Q: The target is a tetratricopeptide repeat protein from the Acinetobacter calcoaceticus/baumannii complex.

Target sequence: QFYILHKPFKLIRWFMSHFKFYSALYEEGYGVTQDYKKAFEWYSKAAAQNYTDAQNNLAALYAQGKGVELNNKKAFELYSKAAEQGNEKAQNNLGAIYALGIGVNQDYKKAFEWYSKAAQQENDEAQFTVGMMYYKGEGVQQNNELAEKWLRKAAENGNKDALSLFEE

Starting minibinder: MSEEEIKRRADEIDDEAVAKMEAKHAEVMRNLEEGSPAARKRIQQLLREQFEVMESFARRMKKLLQ

The two are predicted to dock like this:
Amino acid sequence: QFYILHKPFKLIRWFMSHFKFYSALYEEGYGVTQDYKKAFEWYSKAAAQNYTDAQNNLAALYAQGKGVELNNKKAFELYSKAAEQGNEKAQNNLGAIYALGIGVNQDYKKAFEWYSKAAQQENDEAQFTVGMMYYKGEGVQQNNELAEKWLRKAAENGNKDALSLFEE
Amino acid sequence: MSEEEIKRRADEIDDEAVAKMEAKHAEVMRNLEEGSPAARKRIQQLLREQFEVMESFARRMKKLLQ
């Protein structure tokens, strides 16, 4: 269906840009179980069309068991697909999956590689994490100078944890 | 129907759906600010109405693209 149009639907972009807000409403009890299942169906259709934000959001539903049975392997597959296509949120999430061993064997080196890609795309959470990985020598050779560089970059981008490090 | 006509009608269906979603989102925001039990029920109805907009969008697109 979508290949005839060669462009993403504005409705899907609207839905993705408001996903966090509406997810919070459903968690507060405003939605019903049927509404979560409909959200899952919509993200599945967009994900099948290689919409990377939809792939990332669908992975989050699988990782949390919202509207679908929890499935860490499917979450990993979807995060990987979006991350390989350059989606910075998915790159950060895939880094976390490798760091924690969620649905895959724990691998700090792969975590560092994915977090670094997200950090280079100005993801402040990933910048903080890369900084901390350099500081601790997790998945990368320990290096205080690079740690400080990335932590300052995270602070410049508004990361609260990084800001607190430099305020004292 | 020509491919250009299909794309134009798809854009119209898409724009109409987005406009409806934006209007309902604004109403959700107003009811969240109010915070009464009646506003809570209205939010629940608005969430259902948003899924109806999405389902109508899907049906219209399926028919158009057949």

A: Every structure and binding effect here is a computed prediction, presumably a sensible guess but not a measurement.

Q: What does L47K do in the binder's second helix?

A: L47 rests against target Y22, Y26 and Y30. The mutation is expected to help and is kept. Lysine still touches Y22 and reaches target D35, so it probably suits a site with both an aromatic ring and a negative charge.

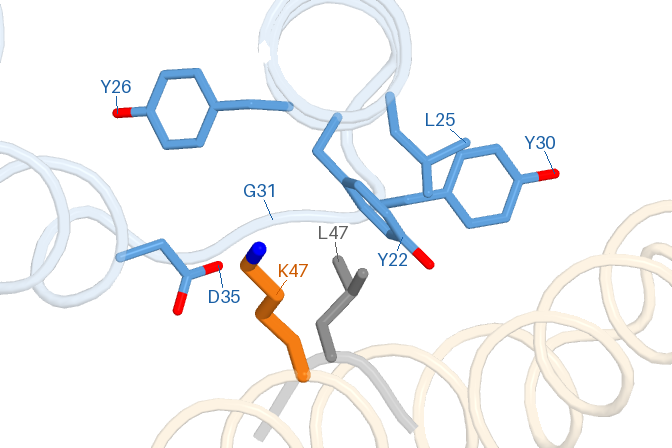
L47K, with the old side chain gray, the new one orange, and target residues including Y22, Y30 and D35 blue. Throughout, dashed lines are the polar contacts of just the one model drawn; some don't hold up in repeat predictions, and the text doesn't count them.

Q: What about adding H25Y/R40N/Q50W?

A: H25, in the first helix, touches target W14 and F21 and, like Q50, hydrogen-bonds to target Y22. R40 meets target G29 and Y30. The mutant is predicted to bind far worse, with no reliable placement. Larger rings may crowd the area around Y22, though no mutation is isolated.

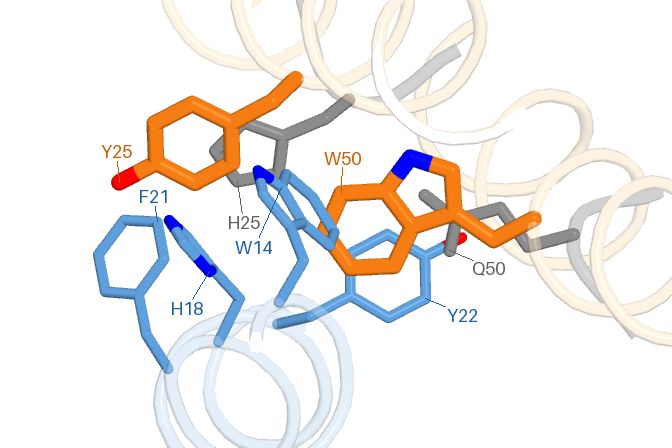
H25Y/Q50W beside target W14, H18, F21 and Y22.

Q: And L32H/E55D/A58E?

A: L32 touches target F21, L25 and Y30, while E55 and A58 meet target W42. The modelled interface improves, making this the best design so far. H32 hydrogen-bonds to target E28, and D55 and E58 form salt bridges with target K38 and K45. Any of these polar pairings could contribute.

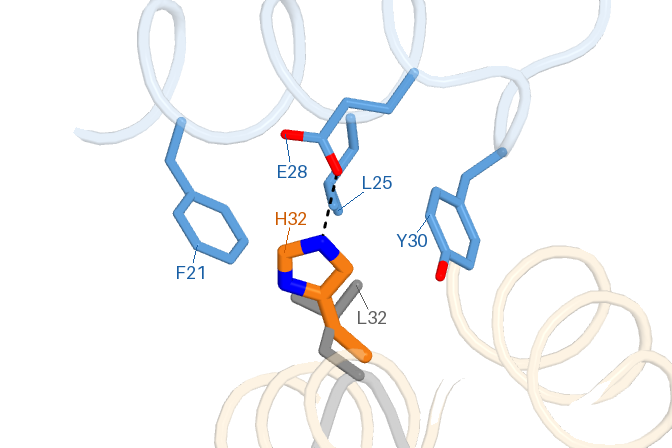
L32H beside target F21, L25, E28 and Y30.

Q: How does H32M/Q44Y/E58R compare with that?

A: H32 and E58 pair with target E28 and K45, and Q44 grazes the target loop around Y30. These mutations are expected to hurt badly, and the binder's position becomes uncertain. Methionine cannot replace the histidine's hydrogen bond, and arginine may repel K45.

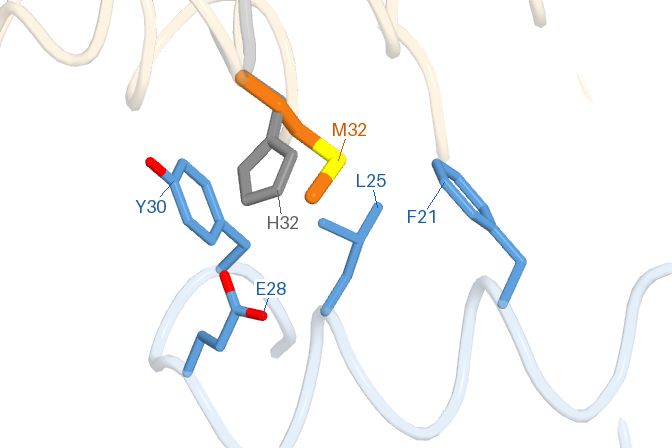
H32M laid onto the earlier design's pose, near target L25, E28 and Y30.

Q: What happens with H32L/K47L/F51H?

A: H32 bonds to target E28, K47 forms a salt bridge with target D35, and F51 lies among target F15, D35, K38, A39 and W42. The mutant is predicted to bind more weakly. H51 hydrogen-bonds to D35 but has a smaller footprint, and the leucines give up their polar pairings, plausibly a net loss.

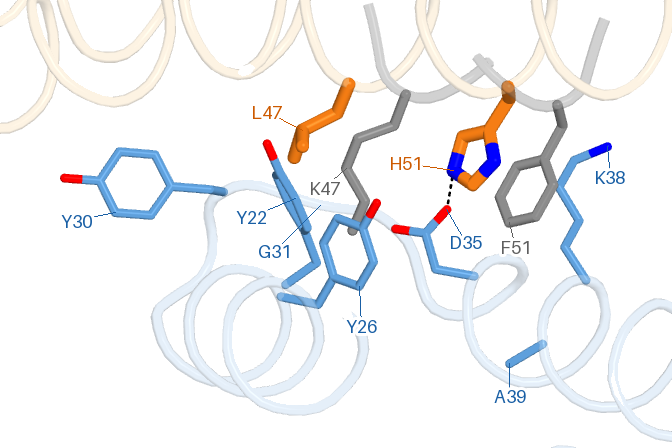
F51H/K47L near target Y22, Y26, D35 and K38.

Q: And H25W alone?

A: H25 nestles among target W14, H18, F21 and Y22, hydrogen-bonding to Y22. The modelled interface deteriorates sharply. Tryptophan has the same neighbours but lacks that bond, and binder V28 loses target F21. The site seems to need histidine's compact, polar ring.

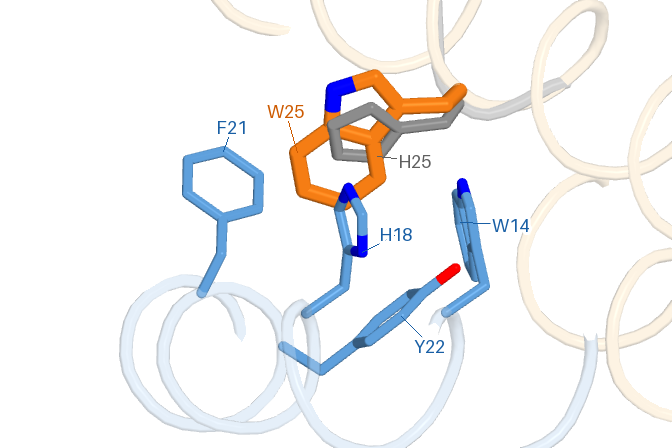
H25W among target W14, H18, F21 and Y22.

Q: What about H32L/K47L/F51K?

A: H32 and K47 pair with target E28 and D35, and F51's neighbours include target D35 and K38. This mutant is predicted to bind worse. The leucines again forfeit their polar pairings, and K51, although touching D35, puts a probably unfavorable positive charge near K38.

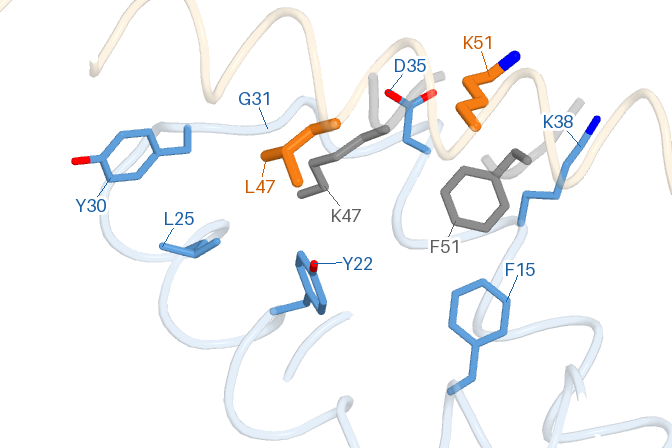
K47L/F51K near target Y22, Y30, D35 and K38.

Q: How does A10T/R48S/M54R fare?

A: A10 brushes target F9, R48 has no consistent partner, and M54 lies against target L11, F15 and W42. The set is expected to hurt greatly, and no dependable complex emerges. Putting charged arginine into that hydrophobic patch is the likeliest cause.

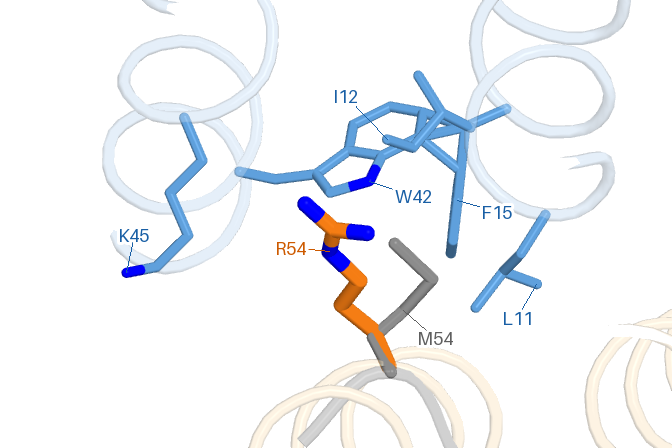
M54R near target L11, F15 and W42.

Q: And Q50F/K62E/L65H, along the second helix?

A: Q50 hydrogen-bonds to target Y22, K62 makes no lasting contact, and L65 just reaches target Q1. The modelled interface deteriorates greatly. F50 touches target W14 and Y22 without the hydrogen bond, H65 meets target Y3, and binder H25 and V28 lose target F21. The bulky ring may displace the neighbouring helix.

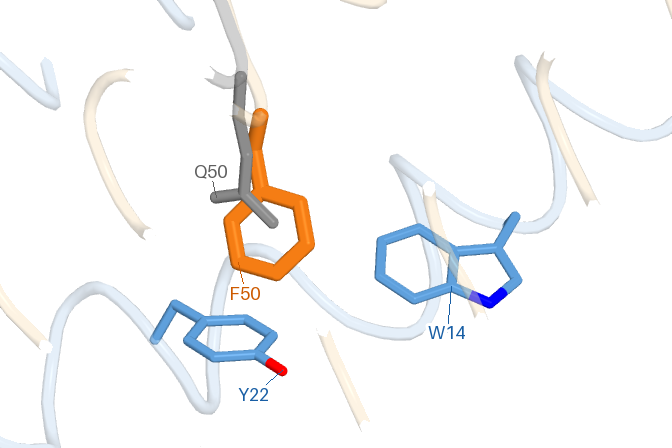
Q50F beside target W14 and Y22.

Q: What does Q44V/K47E/F57L do?

A: Q44 skims the target's Y30 loop, K47 pairs with target D35, and F57 covers target F9 and L11. The mutant is predicted to bind much more weakly. V44 stays peripheral and L57 keeps the same partners, while E47 touches target Y22 and V32 without the salt bridge. That makes the charge reversal the main suspect.

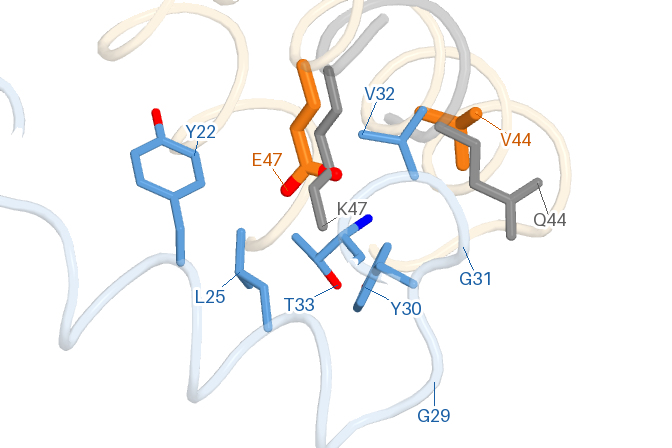
K47E/Q44V near target Y22, Y30, G31 and V32.

Q: What about D14I/M29Y/E58F?

A: D14 hydrogen-bonds to the target backbone at K10 and L11, M29 touches target F21, and E58 pairs with target K45. Predicted binding is far worse, with no trustworthy arrangement. Hydrophobic side chains at 14 and 58 cannot make those polar links, which may be why.

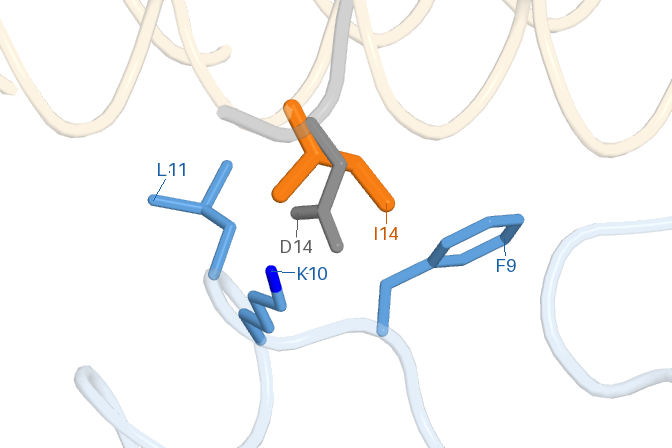
D14I laid onto the earlier design's pose, near target F9, K10 and L11.

Q: And E3K/E22D/F51Y?

A: E3 has no regular partner, E22 leans on target W14, and F51 sits by target D35 and K38. This mutant is predicted to bind more tightly and becomes the best design so far. D22 hydrogen-bonds to W14, Y51 to D35, and binder Q44 and K47 to the target's loop backbone. Tyrosine may help by adding a hydroxyl while keeping the ring, though its share cannot be separated.

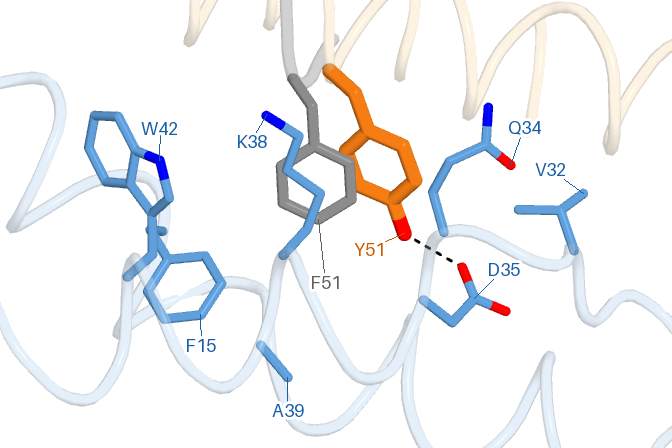
F51Y near target Q34, D35, K38 and W42.

Q: From there, what does D22N/H25N/Y51Q do?

A: D22, H25 and Y51 hydrogen-bond to target W14, Y22 and D35, respectively. The mutations are expected to hurt severely, leaving the binding geometry unresolved. Small amides probably cannot fill the space of the rings at 25 and 51.

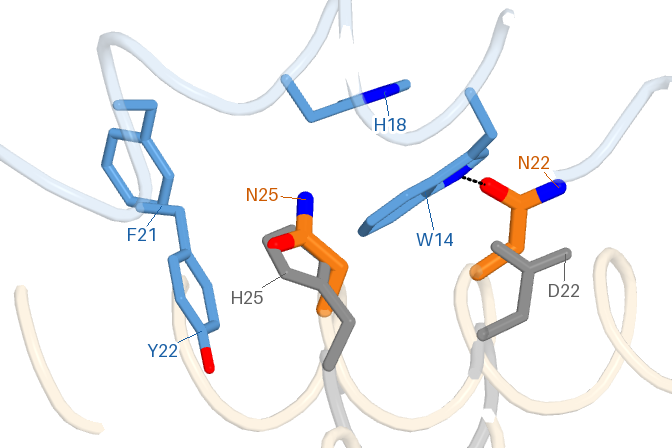
H25N/D22N near target W14, H18, F21 and Y22.

Q: How about M21V/Q50F/M54I?

A: M21 touches target W14, Q50 bonds to target Y22, and M54 touches target W42. The modelled interface deteriorates markedly. V21 and I54 keep those partners, but F50 again trades its hydrogen bond for contact with W14 and Y22. Binder R40 and Q44 also lose bonds to the target backbone. Q50F is a plausible culprit, though not isolated.

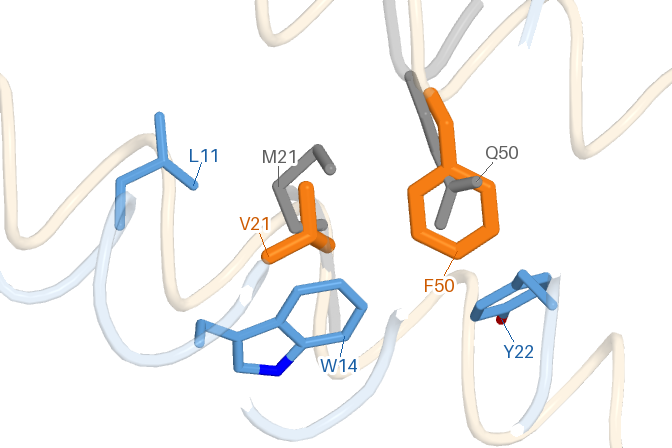
Q50F/M21V beside target L11, W14 and Y22.

Q: What does H32L do by itself?

A: H32 lies against target L25 and Y30 and bonds to target E28. The reversion is predicted to bind worse. Leucine regains target F21 but cannot bond to E28, suggesting that the polar link is worth more than extra hydrophobic contact.

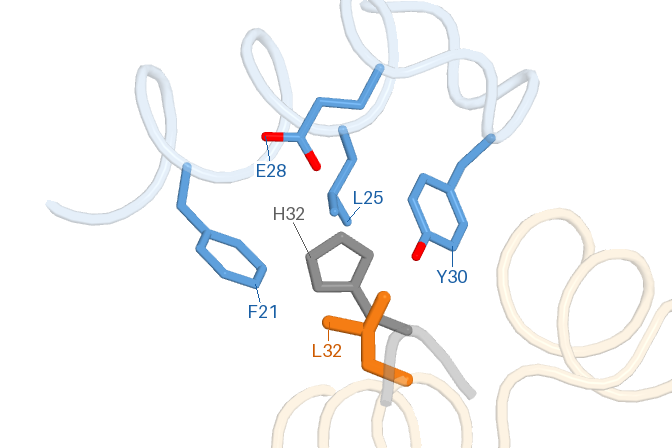
H32L beside target F21, L25, E28 and Y30.

Q: And D22R/K47L/M61L?

A: D22 bonds to target W14, K47 links target D35 and the Y30 backbone, and M61 touches target F9. The set is expected to hurt. L61 keeps F9, R22 merely rests on W14, and L47 settles against target Y22 and Y26. The lost polar links at 22 and 47 probably account for it.

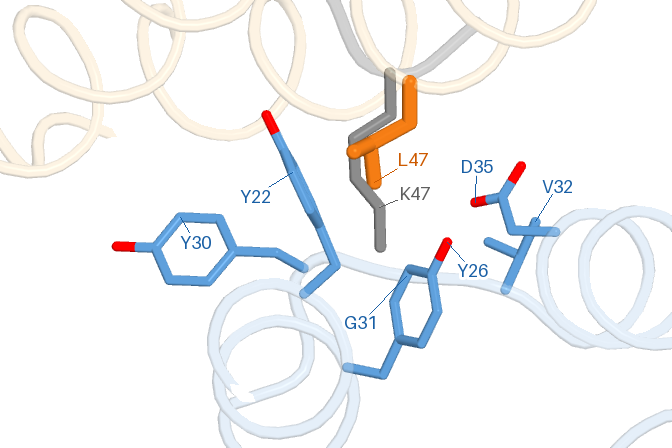
K47L near target Y22, Y26, Y30 and D35.

Q: What about E12A/D15N/M29K, in the first helix?

A: E12 has no stable contact, D15 forms a salt bridge with target K10, and M29 touches target F21. The mutant is predicted to bind better and is carried forward. N15 hydrogen-bonds to K10 and K29 retains F21. Binder K7 gains target L5, and binder R48 and Y51 gain target V32. These contacts do not clearly explain the improvement.

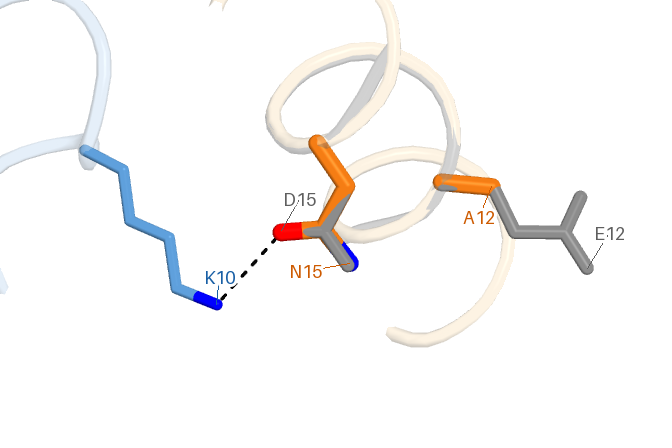
D15N/E12A with target K10.

Q: How does H32V/K47N/Y51N compare?

A: H32 bonds to target E28, while K47 and Y51 both engage target D35. Predicted binding is much weaker. V32 keeps target L25 and Y30 but loses E28, and both asparagines bond to target T33 instead. They seem too short to preserve the hold on D35.

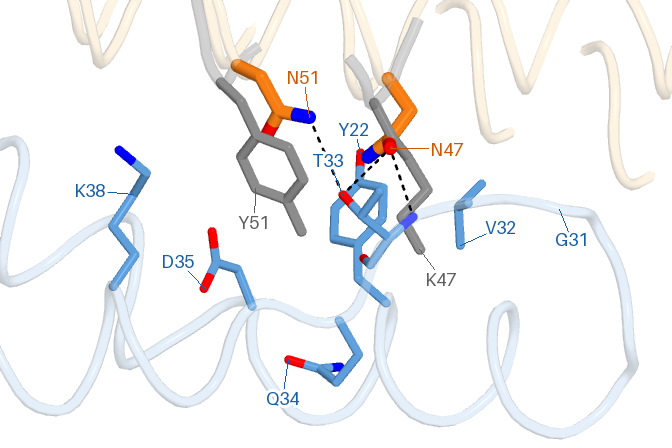
K47N/Y51N near target V32, T33 and D35.

Q: And D22M/K47N/Y51I?

A: D22 bonds to target W14, and K47 and Y51 to target D35. The modelled interface deteriorates steeply. M22, N47 and I51 touch target W14, V32 and K38, respectively, but mere contact apparently cannot replace the hydrogen bonds and salt bridge.

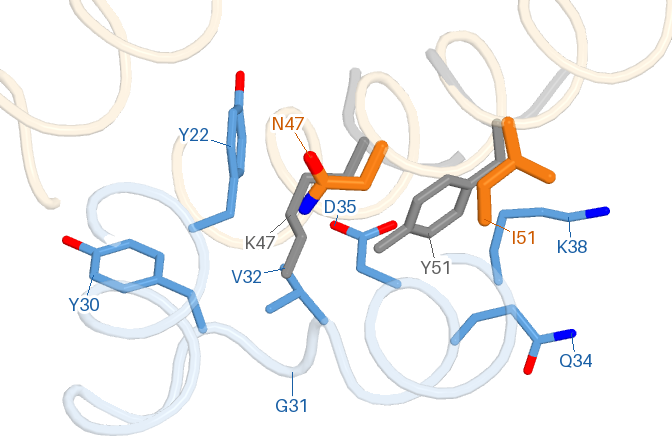
Y51I/K47N near target Y22, V32, D35 and K38.

Q: Which design is best overall?

A: The one carrying E3K/E12A/D15N/E22D/M29K/L32H/L47K/F51Y/E55D/A58E. It is predicted to bind far better than the start, with a confidently modelled interface.

Its sequence is: MSKEEIKRRADAIDNEAVAKMDAKHAEVKRNHEEGSPAARKRIQQLKREQYEVMDSFERRMKKLLQ

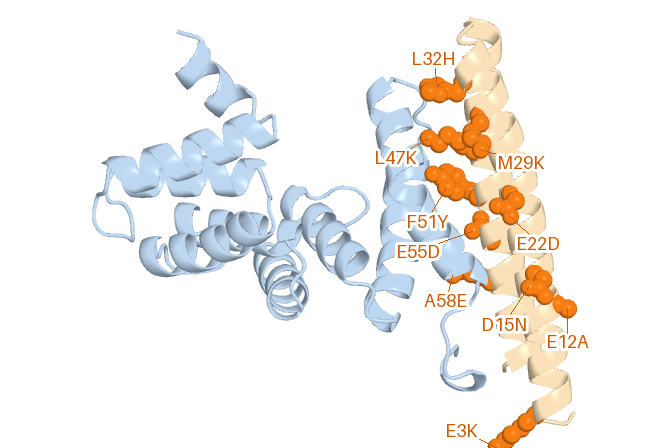
The final complex, with the target pale blue, the binder pale orange and side chains that differ from the start as orange spheres.

Q: What does this target want from a binder?

A: The predictions favor hydrophobic contact framed by well-placed polar groups. Single mutations give the clearest evidence: histidine at binder position 25 for target Y22 and its aromatic neighbours, histidine at 32 for target E28, and lysine at 47 for target D35.

Combined mutations suggest further preferences on the binder: aspartate at 14 for the target's K10 and L11 backbone, aspartate at 22 for target W14, glutamine at 50 for target Y22, tyrosine at 51 for target D35, and acids at 55 and 58 for target K38 and K45. Nonpolar binder residues V18, M21, M54, F57 and M61 cover target F9, L11, W14 and W42.

The predictions disfavor tryptophan at 25 and leucine at 32 or 47. With less certainty, they also argue against bulky rings at 50, arginine at 54 or 58, an acidic or short side chain at 47, and losing the large aromatic ring at 51.